# Tuning a nanobody against a Streptomyces DUF6197 protein

The target is a DUF6197 family protein from Streptomyces, possibly a single domain of it.

Target sequence: MPSTHRVLRRMATVINTHGLHRGEQFAAHGPTDALDICAIAYIVAEDRPAPAVFFNDEVASFELIEASDRAMAAIRAISAALDTEPCDTNGGPDYIEHVSNWAATPPIGATEPPTTSEVIGRILRAADSIARDHTLPPHHHAA

The binder is a 113-residue nanobody, numbered sequentially rather than by an antibody scheme.

Starting sequence: QVQLQESGGGLVQPGGSLRLSCAASGTIVSTSFMGWYRQAPGKERELVASISSRGGIKYAESVEGRFTISRDNVKNTLYLQMNSLKPEDTAMYYCRDLRKNSWGQGTQVTVSS

The site on the target combines helical residues, including F62, E66, E97 and N101, with loops around G23, D36, C87 and T105 to T111.

All structures and effects on binding here are computational calls from a model, not measurements. Each round applies several swaps to the parent, the best design so far, and they carry forward only if the variant beats it.

## Round 1

The model's output for T27H, S32A and F33L is impaired binding. Of these CDR1 positions, only F33 has steady contacts in the parent, resting against target N101 and T105. Leucine may cover that surface less well than a flat ring, but the variant cannot be placed reliably, so its new contacts are unknown.

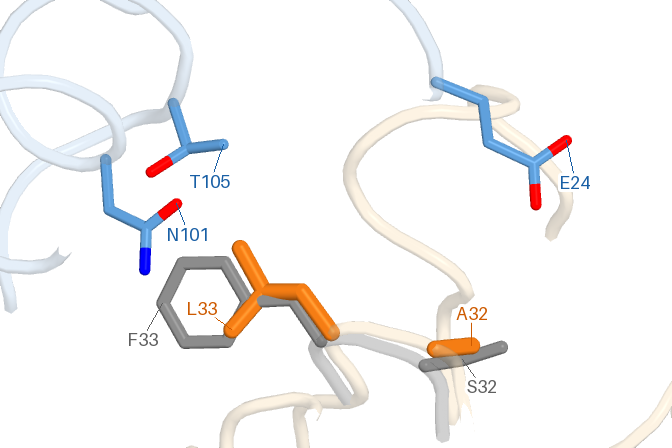
F33L and S32A near target E24, N101 and T105, with old side chains gray, new ones orange and target residues blue. Only one of the repeated predictions is pictured each time, with dashes for its possible hydrogen bonds; the text follows the consensus of the predictions, so the two can differ.

## Round 2

With S52R, R54S and G56P applied, binding is presumably much reduced. In the parent's CDR2, S52 hydrogen-bonds to target E97, while R54 forms salt bridges with target E66 and D94 and leans on F62. Serine cannot reach those acids, and proline restricts the backbone. Either could explain why the model finds no dependable pose.

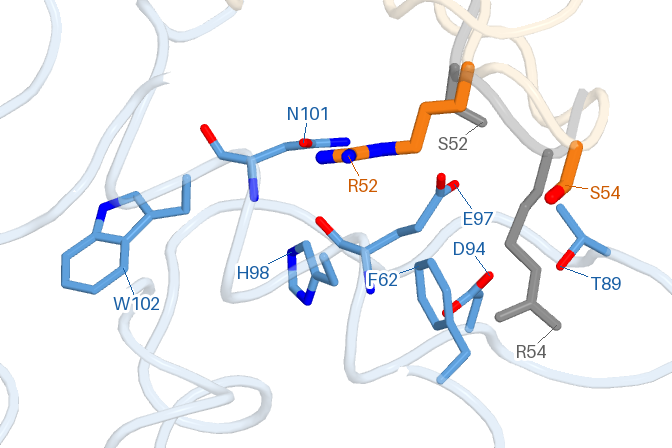
R54S and S52R overlaid on the parent's pose, near target F62, D94 and E97.

## Round 3

Once F33S, G55I and G56S are made, the predicted interaction is severely undermined. Serine gives up the ring that covers target N101 and T105. The binder's glycines only graze the target around C87 and T89, but may allow a turn that other residues resist. The variant's placement is uncertain.

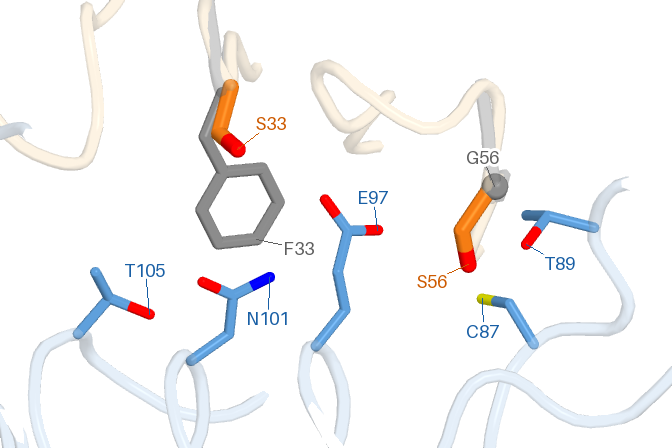
G56S and F33S overlaid on the parent's pose, near target C87, T89, N101 and T105.

## Round 4

Given G55L, G56Y and R99G, the model expects diminished binding. The parent's R99, in CDR3, forms a salt bridge with target D36 and hydrogen-bonds to G23, S100 and N101. Glycine has no side chain for this network, and the other swaps add bulk to CDR2. No clear pose emerges to separate these effects.

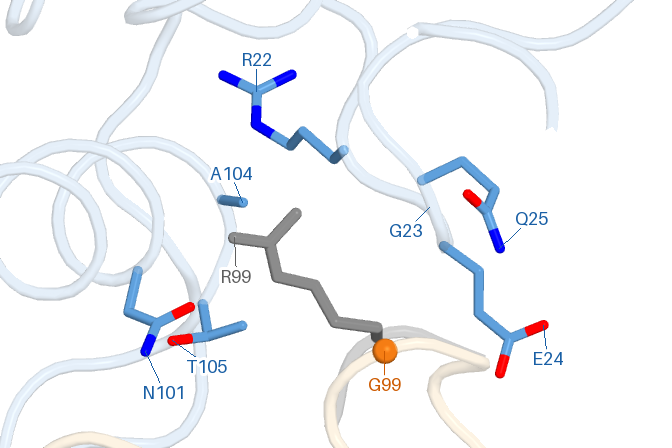
R99G overlaid on the parent's pose, near target G23, N101 and A104.

## Round 5

Predicted binding with R99K, K100R and N101D worsens sharply. Binder positions 99 and 100 stay positive, but lysine lacks arginine's broad fan of hydrogen-bond donors. The parent's K100 pairs with target E24, and the binder's N101, previously without steady contacts, now brings an acid near an acidic site. Charge at 99 may not suffice, though the pose is unresolved.

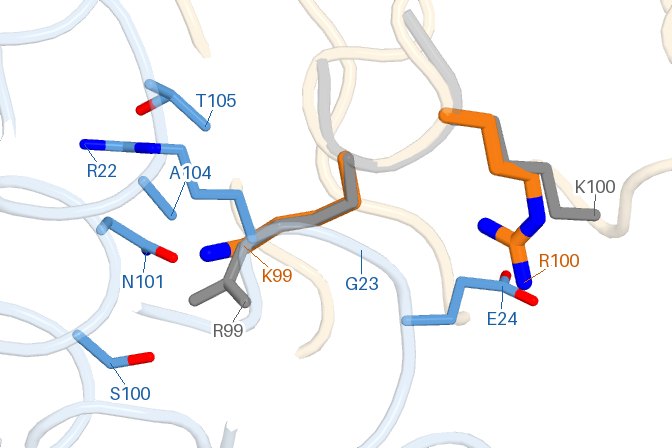
R99K and K100R overlaid on the parent's pose, near target G23, E24 and S100.

## Round 6

For Y59H, L98F and R99Y, the model reports strongly impaired binding. In the parent, Y59 brushes target I108 and L98 sits against target T105. Tyrosine at 99 cannot replace the salt bridge to target D36, and adjacent rings could crowd CDR3. The model cannot settle on a placement.

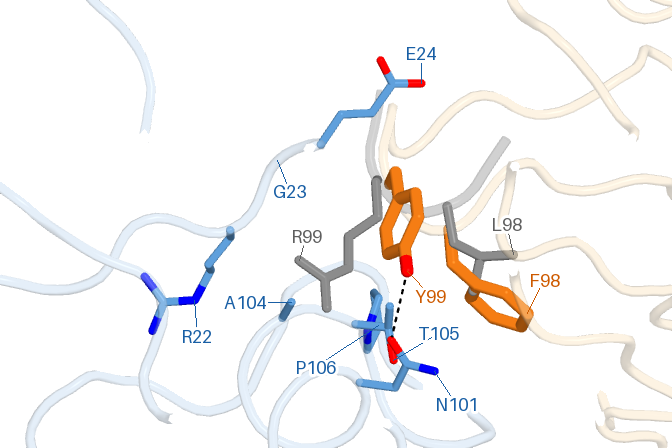
R99Y and L98F near target G23, N101, T105 and P106.

## Round 7

With S53D, R54Y and G56W in place, binding is presumably far weaker. Aspartate replaces a serine that hydrogen-bonds to target E97, while tyrosine removes the charge facing target E66 and D94. Repulsion is a plausible cause, as is the bulk of tryptophan, but there is no trustworthy pose to check.

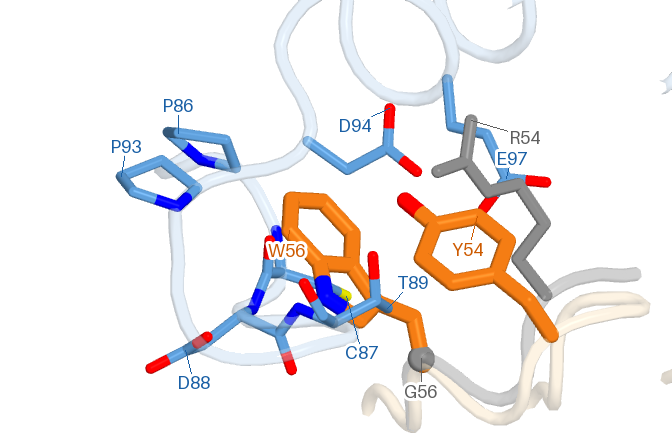
R54Y and G56W overlaid on the parent's pose, near target C87, T89, D94 and E97.

## Round 8

Once R54Y, Y59F and K100Y are made, the modelled interaction is undermined. The tyrosines forfeit the parent's salt bridges to target E66, D94 and E24, while Y59F only removes a hydroxyl. The pose is again uncertain, but aromatic rings seem a poor trade for positive charge here.

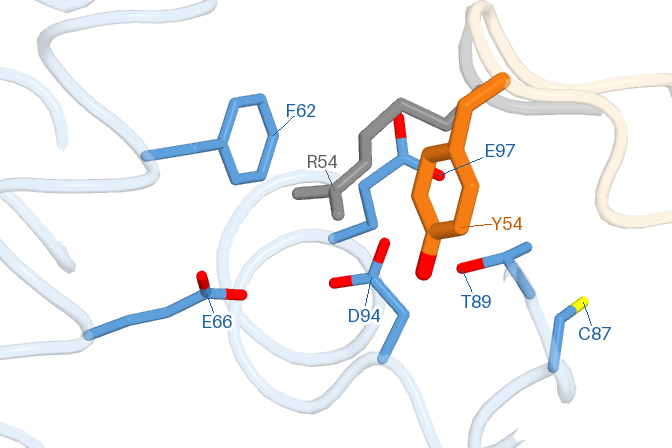
R54Y overlaid on the parent's pose, near target F62, E66, D94 and E97.

## Round 9

Given F33I, S53A and G56R, the model expects poorer binding. Isoleucine replaces the ring against target N101 and T105, alanine drops the hydroxyl by target E97, and arginine fills a position that had no side chain. Without a reliable pose, no single swap can be blamed.

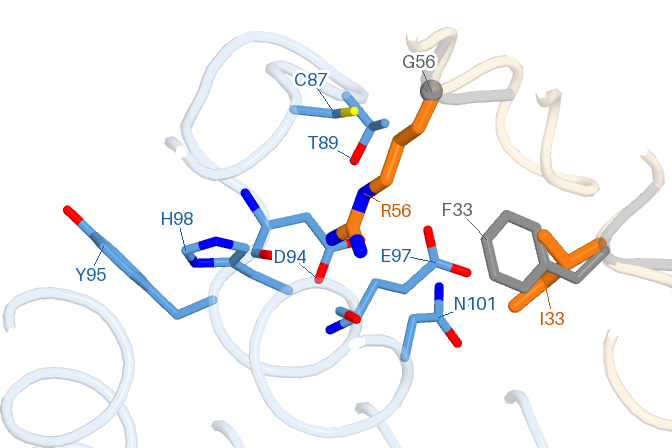
G56R and F33I overlaid on the parent's pose, near target C87, T89 and N101.

## Round 10

Predicted binding with G55Q, I57T and Y59R worsens. The original residues only skim target T89, C87 and I108, respectively, and the variant has no well-defined placement. Contacts do not explain this result, though the shape of CDR2 might.

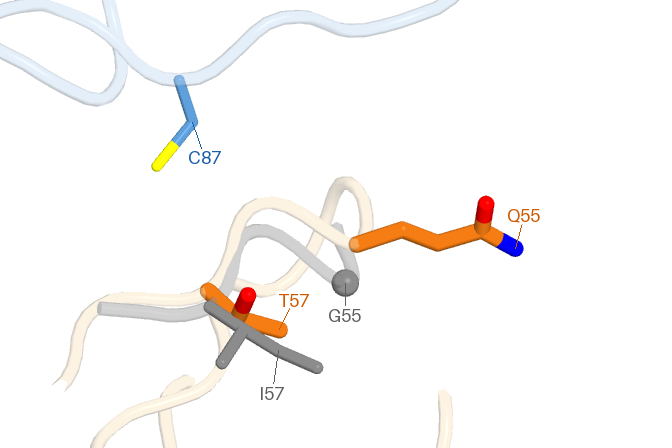
G55Q and I57T near target C87.

## Round 11

The model's output for V29I, T31S and K58Q is greatly improved binding, and this variant becomes the parent. The CDR1 positions have no steady contacts before or after. Q58 keeps the lysine's hydrogen bond to the backbone of target E85 and its contact with C87, but leaves I108.

The pose also shifts. Binder Y37 takes over from L47 against target I108, and binder R96 and R99 gain hydrogen bonds to the backbones of target P106 and R22, respectively. Binder F33 loses target T105, and R99 no longer rests against G23. A neutral side chain may suit position 58, but the gain belongs to the swaps as a set.

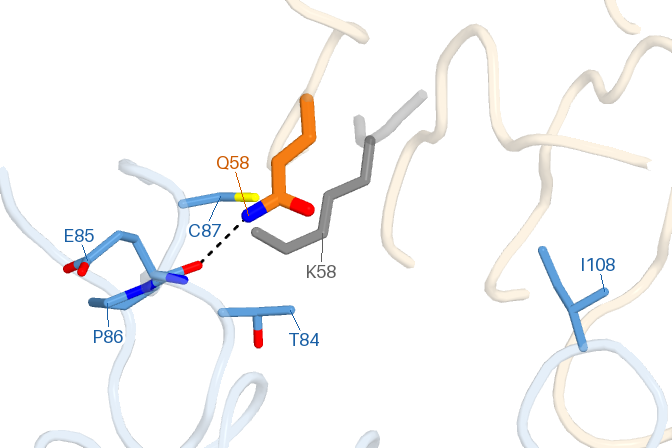
K58Q near target E85, C87 and I108.

## Round 12

With S30R, S53A and I57K applied, binding is presumably enhanced, and these swaps also carry forward. A53 hydrogen-bonds to target E97 through its backbone, so the serine hydroxyl appears dispensable. R30 has no steady partner and K57 only grazes target C87, though their charge may complement the acidic site from a distance.

Binder F33 regains target T105, L47 returns to I108, and R54 picks up T89. Meanwhile, binder Y37 leaves target I108, and binder R96 and N101 leave P106. S53A also appears in round 9, so that loss may reflect its companions or the different parent.

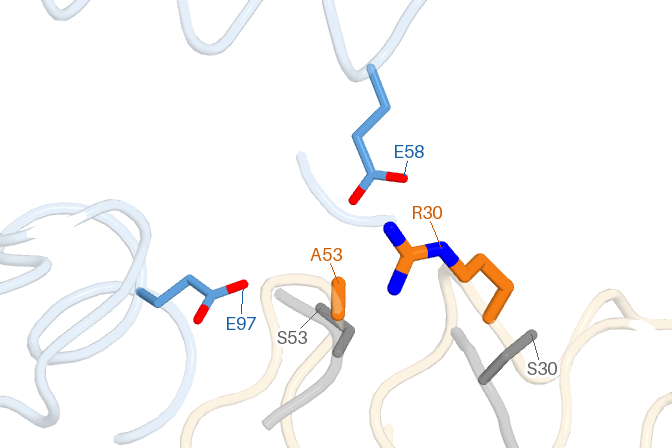
S53A and S30R near target E58 and E97.

## Round 13

Once F33H, G56Y and R99A are made, the predicted interaction is badly undermined. Histidine offers target N101 and T105 a smaller, more polar ring, and tyrosine adds bulk near C87. Alanine cannot sustain the parent's R99 bonds to target D36, G23, S100 and N101. That is a likely cost, although the pose is indeterminate.

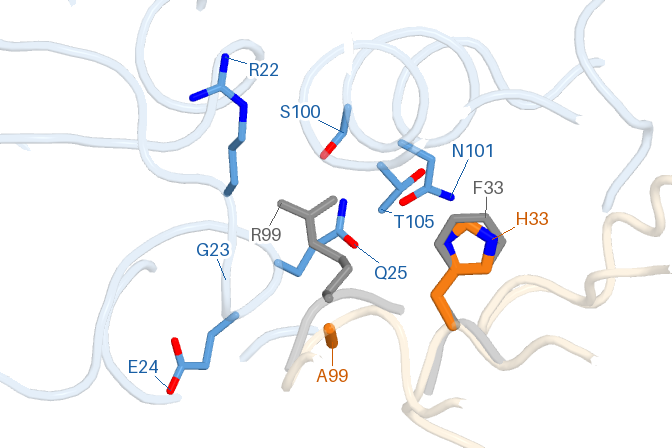
R99A and F33H overlaid on the parent's pose, near target G23, S100, N101 and T105.

## Round 14

Given S31N, F33V and Y59F, the model expects diminished binding. V33 still meets target N101 and T105, and F59 still brushes I108, while N31 loses a faint contact with target E58. Binder Y37 gains target A110 and T111, and L98 gains P106. However, binder R54 loses its salt bridge to target E66, and Q58 leaves C87. Those CDR2 losses may outweigh the additions.

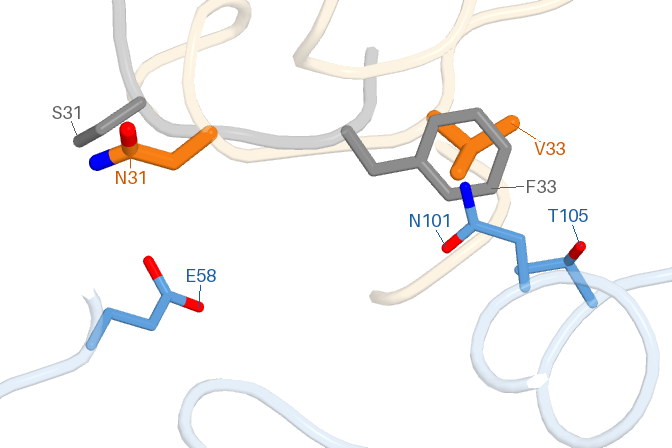
F33V and S31N near target E58, N101 and T105.

## Round 15

Predicted binding with A53K, Q58K and R99H worsens greatly. Lysine adds length beside target E97, and position 58 reverts to its starting residue. Histidine at 99 is shorter than arginine and mostly neutral, so it probably serves target D36 poorly. With no credible pose, the reversion cannot be judged separately.

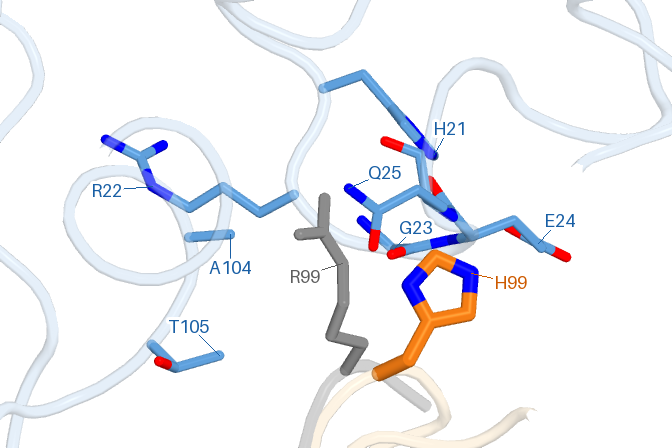
R99H overlaid on the parent's pose, near target R22, G23 and Q25.

## Round 16

For S52Y, K57F and R99L, the model reports heavily impaired binding. Tyrosine replaces the small hydrogen-bond donor at target E97, phenylalanine removes a positive charge, and leucine offers only hydrocarbon to the polar surroundings of target D36. The variant cannot be positioned with certainty, so these explanations remain inferences.

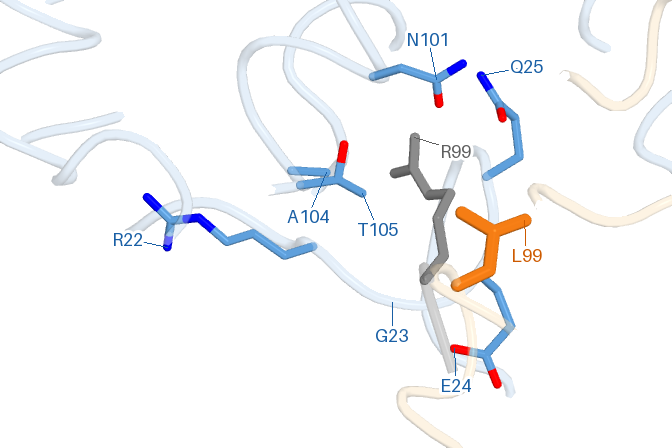
R99L overlaid on the parent's pose, near target G23, Q25 and N101.

## What the predictions favor

The best design comes from round 12 and carries V29I, S30R, T31S, S53A, I57K and K58Q. Its interface is modelled with confidence, and its predicted binding is far better than the starting design's.

Final sequence: QVQLQESGGGLVQPGGSLRLSCAASGTIIRSSFMGWYRQAPGKERELVASISARGGKQYAESVEGRFTISRDNVKNTLYLQMNSLKPEDTAMYYCRDLRKNSWGQGTQVTVSS

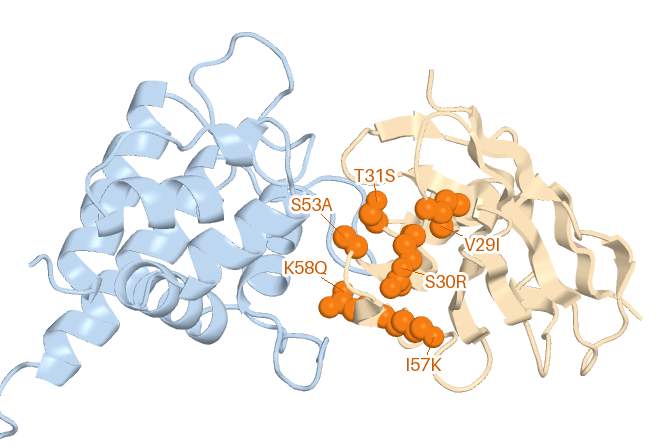
The final complex, with the target pale blue, the binder pale orange and side chains that differ from the start as orange spheres.

The predictions favor arginines at binder positions 54 and 99. R54 bridges target E66 and D94 while lying against F62, and R99 links target D36, G23, S100 and N101. Every variant replacing either fares worse, though always alongside other swaps.

Around them, the model favors small residues at binder positions 52 and 53, where serine's hydroxyl and alanine's backbone bond to target E97. Binder F33 and L98 supply nonpolar cover for target T105, L47 meets I108, and neutral Q58 rests on C87. Extra positive charge at binder positions 30 and 57 is compatible with better predicted binding.

The changes to avoid, on this evidence, are replacing either key arginine, adding acids near the site, trading away the phenyl ring at binder position 33, and putting side chains on the binder's G55 or G56.